# Substitutions in a nanobody against a horseshoe crab Simiate-like protein

The starting design was a 118-residue nanobody directed at protein Simiate-like isoform X1 from Limulus polyphemus.

Target sequence: MDKMRIVDFFPCVWERYYTPYFVVDQSISGDQCILFHSNGICVTTIAPSHPLFTKEKEIDSVDFQSRLNNQVSGRWKKGGQVMKPESPLCVIKCKDGTGFTIYSRVHGTLIEINKSLMDNPSLLVKKPWSDGYIAVILPPLHKSENQKKNLLSLESYQKLERVKRSSTT

Starting nanobody: EVQLVESGGGLVQPGGSLRLSCTASGMTIPLYDMGWYRQAPGNQRELAATINFRGIAKYADSVKGRFTISRDKNTVYLQMNSLKPEDTAVYYCHLLLFRPFRGEEDYWGQGTQVTVSS

Computed backbone of the complex, before any changes:
Amino acid sequence: MDKMRIVDFFPCVWERYYTPYFVVDQSISGDQCILFHSNGICVTTIAPSHPLFTKEKEIDSVDFQSRLNNQVSGRWKKGGQVMKPESPLCVIKCKDGTGFTIYSRVHGTLIEINKSLMDNPSLLVKKPWSDGYIAVILPPLHKSENQKKNLLSLESYQKLERVKRSSTT
Amino acid sequence: EVQLVESGGGLVQPGGSLRLSCTASGMTIPLYDMGWYRQAPGNQRELAATINFRGIAKYADSVKGRFTISRDKNTVYLQMNSLKPEDTAVYYCHLLLFRPFRGEEDYWGQGTQVTVSS
């Protein structure tokens, strides 16, 4: 089965407001996509090359653990958990026993987890670029551009061998 | 549903002061800007002041140095000093809500009258 094309993966709304960046991770985590909004908001999701898509895994649950306790107030997002790129966001548990740990991949304040994934985890693979997003993270203004240098652009991601073989550029 | 409750308008003499407040409720995500727009009779609604979700304020040139916007959680305040007759308008609280992948949603208060007259 051919993999979903990147253009089919992301609806046109993201093109107007978001710029995608990617993390390649051959570990148990898998590849991730971080969508940067022009207003500085980051939305975390998984990449089209993630094993959930390429291996067609059936999801049992999404476990956010301590991220469920995140509380954010209006003043400079006081009370929000501070994320580092290596901070875990959740574990996606598959019915075959496989688990994928999803990480922040950016420095910033955790604003929201998508609690809908707890009730309907299939959203993560059915609508990964809309209702199935994982989390919203707000980087400090002074770190936003510098963080992008550690991430793959869409162009660089599309040149990867495992992505290039499954789709058109 | 997002609701905005405004207070603080009234009648004041030139050079006087007023403080507007607006309390918002019903937001499903804490990513929203708040502000104040005003509309004088015969004119279009115009920005007076806004404060974004990072706490950064912006002002119309006509009110800079006289108006101060501030925010405490879900409540926004507009301190209006050195009021002039041209500041007479209905002042509307505004909230701009950011939702992932759903665009921006505008919400408006019912408005409060500010009248500057001798």
């Amino acid at each position: 089965m051919d993999k979903m094309r990147i253009v089919d993966f992301f609806p046109c709304v993201w093109e107007r407001y978001y710029t995608p960046y990617f993390v390649v991770d051959q570990s148990i985590s898998g590849d991730q996509c971080i969508l940067f909004h022009s207003n500085g908001i980051c939305v975390t999701t998984i990449a089209p090359s993630h094993p959930l898509f390429t291996k067609e895994k059936e999801i049992d649950s999404v476990d956010f653990q301590s991220r469920l306790n995140n509380q954010v107030s209006g003043r400079w997002k006081k009370g929000g958990q501070v994320m580092k790129p290596e901070s875990p966001l959740c574990v996606i548990k598959c019915k075959d026993g496989t688990g994928f740990t999803i990480y922040s991949r950016v420095h910033g304040t955790l604003i929201e987890i998508n609690k809908s994934l707890m009730d309907n985890p299939s959203l993560l693979v059915k609508k990964p670029w809309s209702d199935g997003y994982i989390a919203v993270i707000l980087p400090p203004l002074h770190k936003s551009e510098n963080q992008k240098k550690n991430l793959l652009s869409l162009e660089s991601y599309q040149k990867l061998e495992r992505v290039k073989r499954s789709s058109t550029t | 549903e997002v609701q905005l409750v405004e207070s603080g308008g009234g009648l004041v003499q030139p050079g006087g002061s007023l403080r507007l407040s607006c309390t918002a409720s019903g937001m499903t995500i804490p990513l929203y800007d708040m502000g104040w727009y005003r509309q004088a009779p015969g004119n279009q609604r115009e920005l007076a002041a806004t404060i974004n979700f990072r706490g950064i304020a912006k002002y119309a040139d006509s009110v800079k140095g006289r108006f101060t916007i501030s925010r405490d959680k879900n409540t926004v305040y507009l301190q209006m000093n050195s009021l002039k007759p041209e500041d007479t308008a209905v002042y509307y609280c505004h909230l701009l809500l950011f939702r992932p992948f759903r665009g921006e949603e505008d919400y408006w208060g019912q408005g409060t009258q500010v009248t500057v007259s001798s």

All structures and binding effects here were computed, and none was measured. Numbering runs sequentially along each chain and follows no antibody scheme.

In CDR1, Ile29 lay against target Glu112, Pro30 against Ile111, and Leu31 against Ile41 and Ile111. In CDR2, Phe53 covered target Asn39, Ile41 and Leu138, while Arg54 rested on Leu138 and Leu141 and hydrogen-bonded to the Pro139 backbone. In CDR3, Pro100 met target Tyr133, Phe101 sat among Tyr18, Leu35, Val43, Trp129, Ser130 and Tyr133, and Arg102 formed a salt bridge with Asp131.

Each design was made from, and compared with, the best so far, called the parent.

## Arginine 54 and isoleucine 56 to aspartate, phenylalanine 98 to tryptophan

Scoring these substitutions suggested far poorer binding, and the design could not be placed reliably. Arg54 and, lightly, Ile56 had touched target Leu141, while Phe98 had grazed Asn39 and Ile41. Carboxylates beside a leucine or a bulkier ring at 98 may have been responsible.

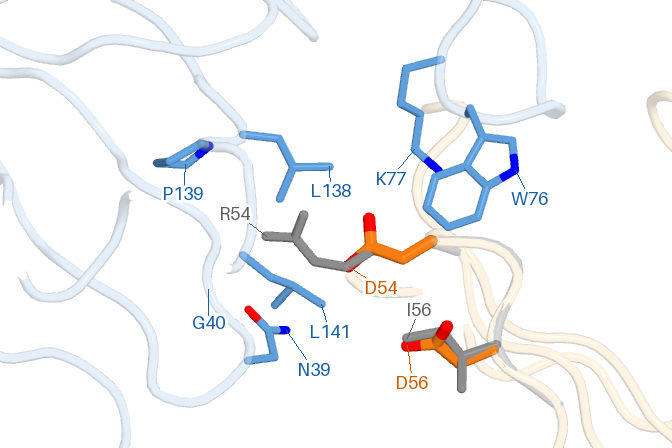
Arg54 and Ile56 to aspartate near target Leu138, Pro139 and Leu141, overlaid on the parent's pose, with old side chains gray, new ones orange and target residues blue. Dashes in these pictures mark polar contacts in a single prediction; the discussion ignores those that don't recur across predictions.

## Leucine 31 to isoleucine

On this prediction, isoleucine would make binding little different, so leucine stayed. Both isomers lay against target Ile41 and Ile111, suggesting that either greasy shape suited this patch. Binder Phe98 also picked up target His37, without evident benefit.

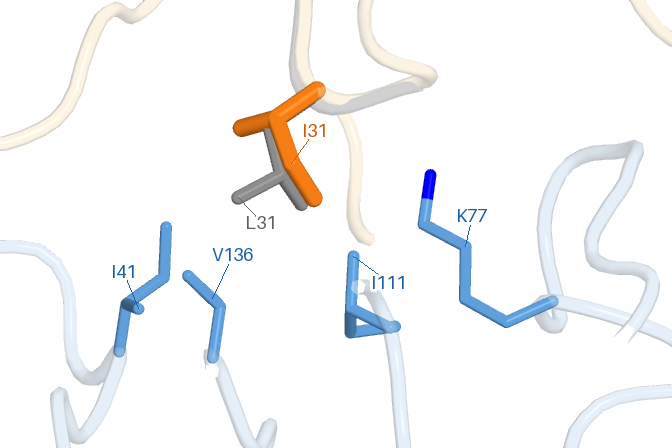
Leu31 to isoleucine beside target Ile41 and Ile111.

## Proline 30 to phenylalanine, phenylalanine 53 to serine

With this pair, predicted binding ended up far worse, and no dependable pose emerged. Serine was probably too small to replace Phe53 over target Ile41 and Leu138, though exchanging the compact proline beside Ile111 for a large ring may also have mattered.

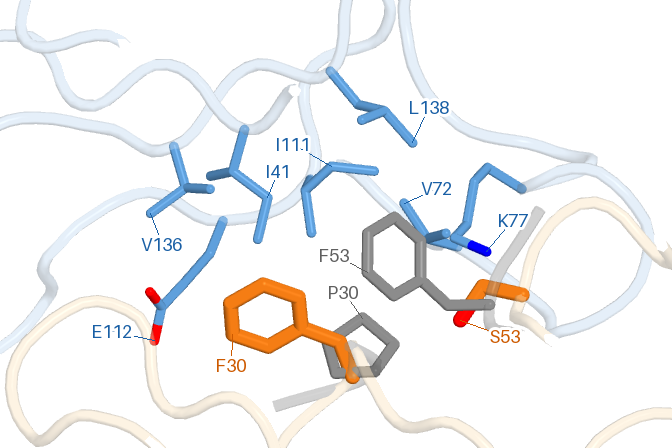
Pro30 to phenylalanine and Phe53 to serine near target Ile41, Ile111 and Leu138, overlaid on the parent's pose.

## Glycine 55 to valine

Scoring valine suggested essentially unchanged binding, and glycine was retained. Neither residue made lasting contact with the target, so the added bulk apparently had nothing to engage.

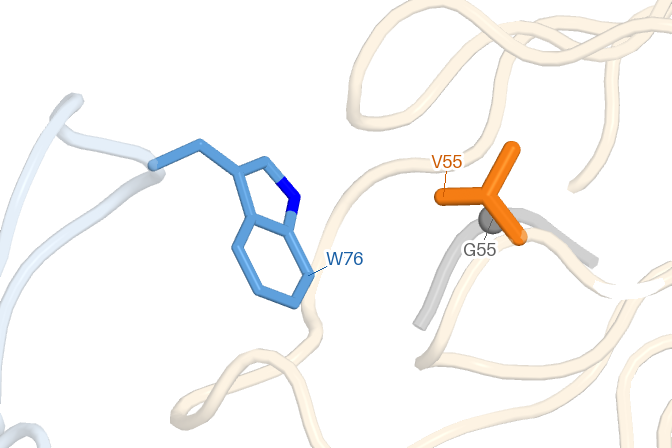
Gly55 to valine with target Trp76.

## Aspartate 33 to asparagine

On this prediction, asparagine would make binding stronger, and this design became the parent. Neither side chain steadily touched the target, so contacts did not explain the gain. Removing a negative charge may have helped indirectly.

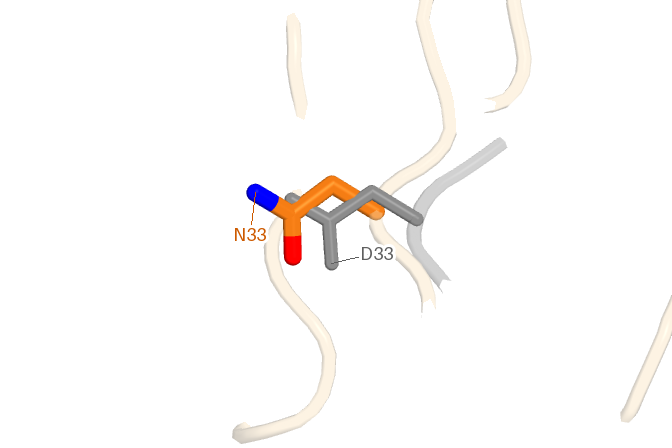
Asp33 to asparagine, with no target residue close enough to draw.

## Asparagine 52 to aspartate

With aspartate here, the binder was expected to bind worse, so asparagine stayed. Position 52 had no persistent target contact in either form. The new charge might have unsettled CDR2, but that was conjecture.

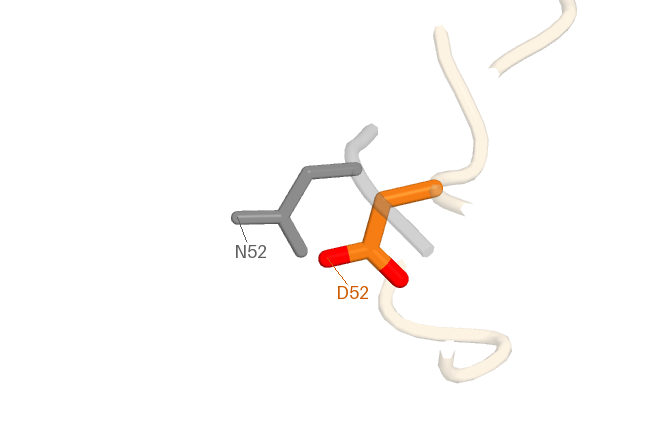
Asn52 to aspartate, with no target residue within drawing range.

## Threonine 28 to isoleucine, arginine 54 to proline, phenylalanine 101 to tyrosine

Scoring the three suggested much poorer binding, and the binder's placement became uncertain. Thr28 had made no steady contact. Proline could have distorted the loop that held Arg54 against target Leu138, Pro139 and Leu141, and tyrosine added a hydroxyl where Phe101 had occupied a largely hydrophobic pocket. Neither explanation was isolated.

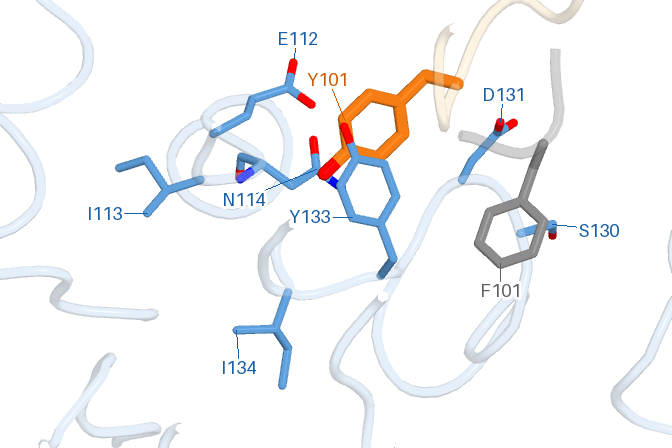
Phe101 to tyrosine near target Ser130, Asp131 and Tyr133, overlaid on the parent's pose.

## Arginine 54 to histidine, proline 100 to valine, glutamate 105 to phenylalanine

On this prediction, the combination would make binding stronger, and all three were carried forward. His54 stayed against target Leu138 and Leu141, but its hydrogen bond went to the backbone of Asn39 instead of Pro139. Val100 kept proline's contact with target Val136 and lost Tyr133, while binder Phe98 settled onto Ile41. Position 105 shed a negative charge without engaging the target. No one substitution could be credited.

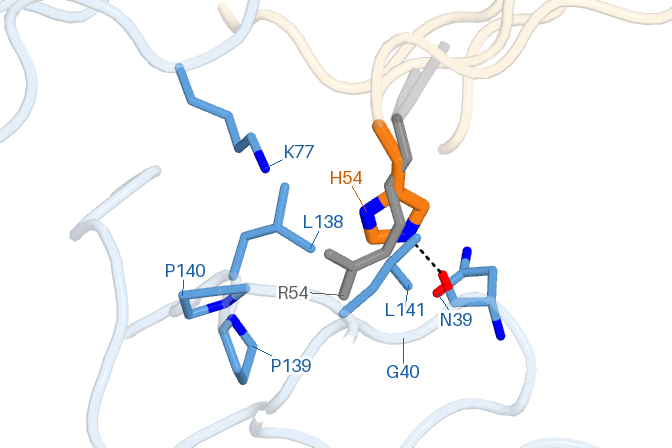
Arg54 to histidine beside target Asn39, Leu138, Pro139 and Leu141.

## Asparagine 33 to aspartate, histidine 54 to tyrosine

With these substitutions, modelled binding ended up worse, and the parent was kept. Tyr54 still lay on target Leu138 and Leu141, but hydrogen-bonded to the Pro139 backbone in place of Asn39. Asp33 remained out of contact, yet it reversed an earlier gain, so tyrosine was not necessarily at fault.

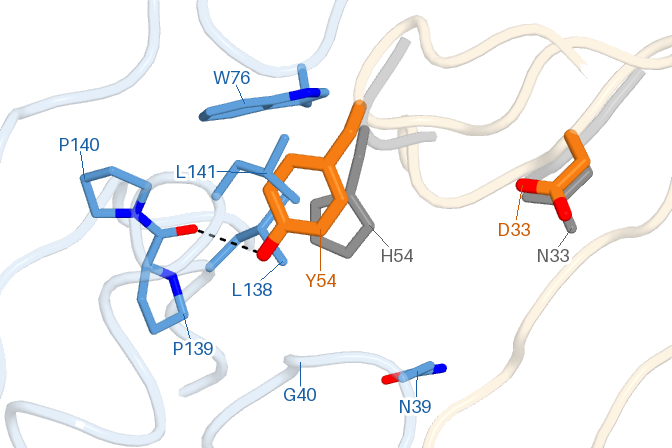
His54 to tyrosine and Asn33 to aspartate, with target Asn39, Leu138, Pro139 and Leu141.

## Phenylalanine 53 to tyrosine

Scoring tyrosine suggested far poorer binding, so phenylalanine stayed. The ring still covered target Ile41 and Leu138, and its contact with Asn39 became a hydrogen bond. That bond may not have repaid the cost of crowding the hydroxyl or stripping its water.

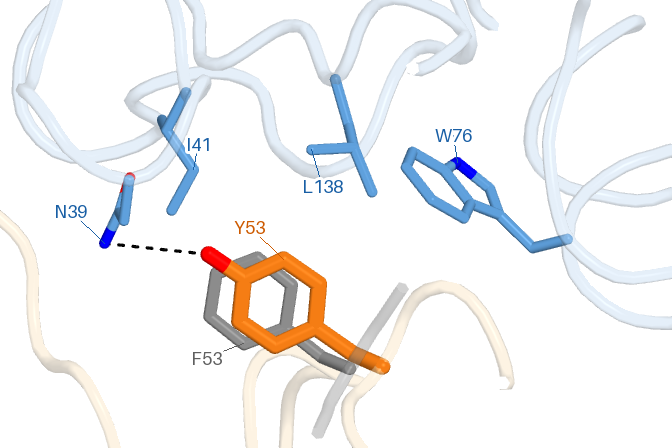
Phe53 to tyrosine beside target Asn39, Ile41 and Leu138.

## Proline 30 to glycine, asparagine 33 to arginine, arginine 102 to lysine

On this prediction, the set would make binding weaker, and it was dropped. Gly30 lost proline's contact with target Ile111, and Arg33, like asparagine, found no partner. Lys102 kept the positive charge but lost the salt bridge to target Asp131, merely brushing Trp14. Either lost interaction could have contributed.

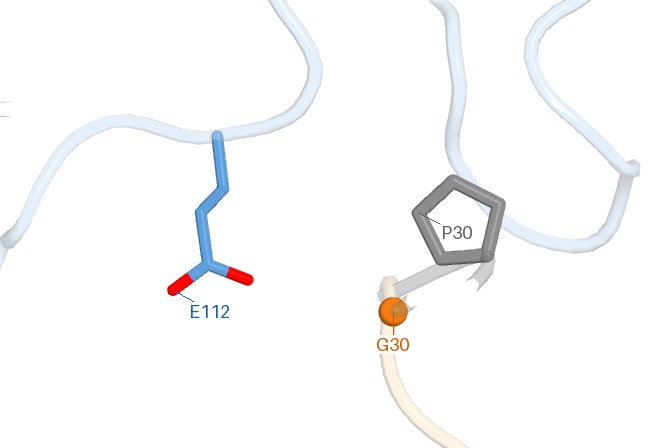
Pro30 to glycine with target Glu112, the parent overlaid on the new pose.

## Phenylalanine 98 to histidine

With histidine, predicted binding ended up far worse, and the parent stood. His98 kept phenylalanine's contacts with target His37 and Ile41 and added a hydrogen bond to Tyr18. The smaller, polar ring was probably a poorer cover for this surface despite that bond.

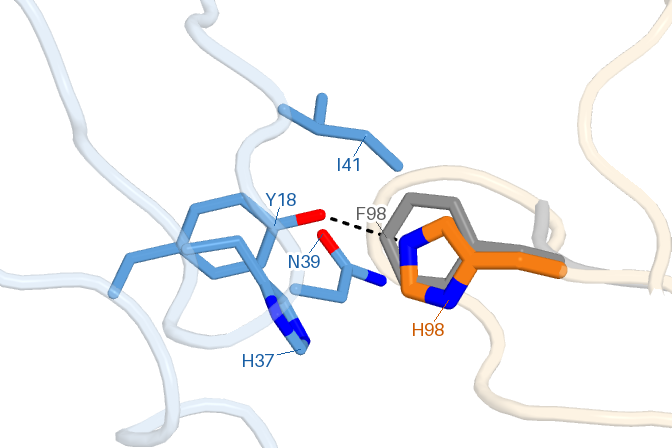
Phe98 to histidine among target Tyr18, His37 and Ile41.

## Threonine 28 to aspartate, isoleucine 29 to threonine

Scoring the pair suggested better binding, and it became the parent. Position 28, previously out of contact, now grazed the target loop at Val72, Ser73 and Gly74. Thr29 gave up isoleucine's packing on target Ile111 and Glu112 for light touches on Val72, Ser73 and Ile111, while binder His54 lost Leu138. Polar side chains may have suited this loop, but such faint contacts did not clearly explain the gain.

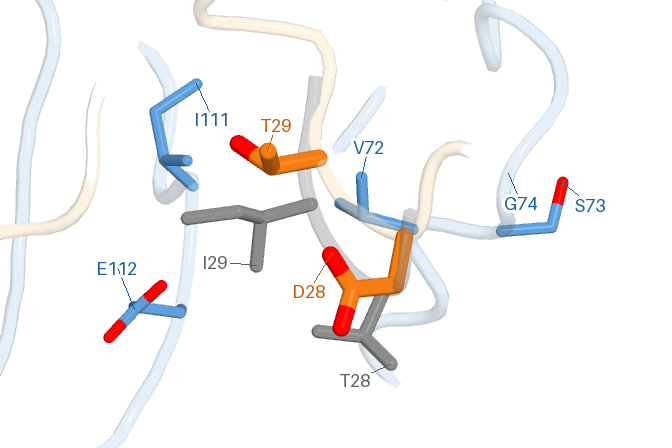
Thr28 to aspartate and Ile29 to threonine near target Val72, Ser73, Gly74 and Ile111.

## Proline 30 to lysine

On this prediction, lysine would make binding weaker, so proline was retained. Pro30 had lain against target Trp76 and Ile111, whereas lysine kept only Trp76, although binder His54 regained Leu138. Proline's compact, nonpolar ring probably fitted Ile111 better and may have stiffened CDR1.

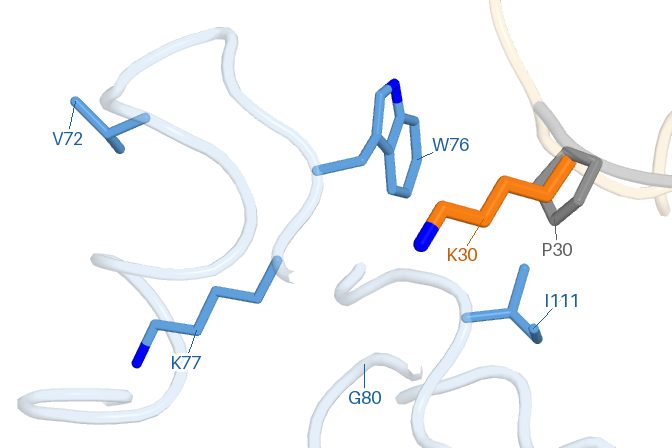
Pro30 to lysine near target Trp76 and Ile111.

## Phenylalanine 101 to serine

With serine, the binder was expected to bind far worse, and the substitution was discarded. Phe101 had nestled among target Trp14, Tyr18, Leu35, Val43, Trp129, Ser130 and Tyr133, its backbone hydrogen-bonding to Tyr18. Serine lost that bond and only skimmed Trp14, Asp131 and Tyr133, presumably leaving the pocket unfilled.

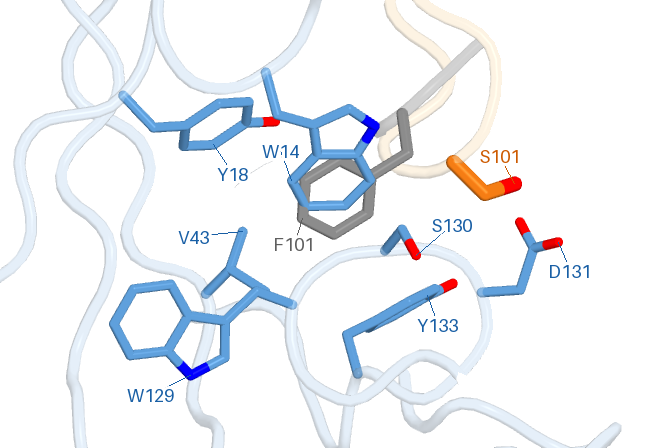
Phe101 to serine among target Trp14, Tyr18, Val43, Trp129 and Tyr133.

## Proline 30 to serine, phenylalanine 53 to glycine, phenylalanine 98 to alanine

Scoring these suggested much poorer binding, with no trustworthy pose, and the parent remained. The substitutions removed the rings that had covered target Trp76, Ile111, Ile41, Leu138 and His37. Lost hydrophobic surface was the likely cause, though each position's share was unknown.

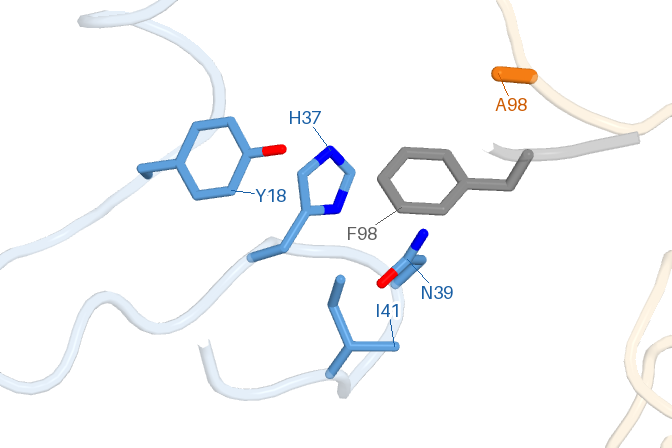
Phe98 to alanine near target Tyr18, His37 and Ile41, overlaid on the parent's pose.

## The resulting design

The best design carried Asp28, Thr29, Asn33, His54, Val100 and Phe105. It was predicted to bind far better than the start, with a confidently modelled interface.

Final nanobody: EVQLVESGGGLVQPGGSLRLSCTASGMDTPLYNMGWYRQAPGNQRELAATINFHGIAKYADSVKGRFTISRDKNTVYLQMNSLKPEDTAVYYCHLLLFRVFRGEFDYWGQGTQVTVSS

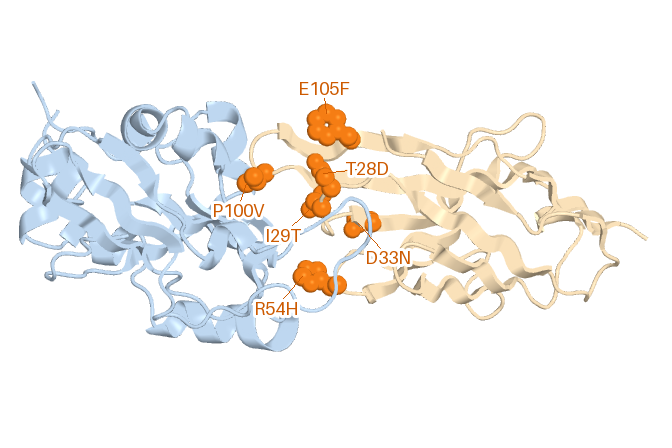
The final complex, with the target pale blue, the binder pale orange and side chains that differ from the start as orange spheres.

## What the predictions favored

The predictions favored phenylalanine at three binder positions: 101 in the pocket around target Tyr18, Trp129 and Tyr133, 53 over Ile41 and Leu138, and 98 against His37 and Ile41. Around these, they favored proline at 30 against target Trp76 and Ile111, and leucine or isoleucine at 31.

The best design also used Arg102 to pair with target Asp131, His54 to reach the Asn39 backbone, Ile56 against Leu141, and Val100 against Tyr18, Val43, Tyr133 and Val136, though none was tested alone. Aspartate and threonine at 28 and 29 were favored as a pair.

The changes to avoid were shrinking the central phenylalanines or making them more polar, even for a new hydrogen bond, and placing aspartate at 33 or 52, where it weakened predicted binding without steadily touching the target.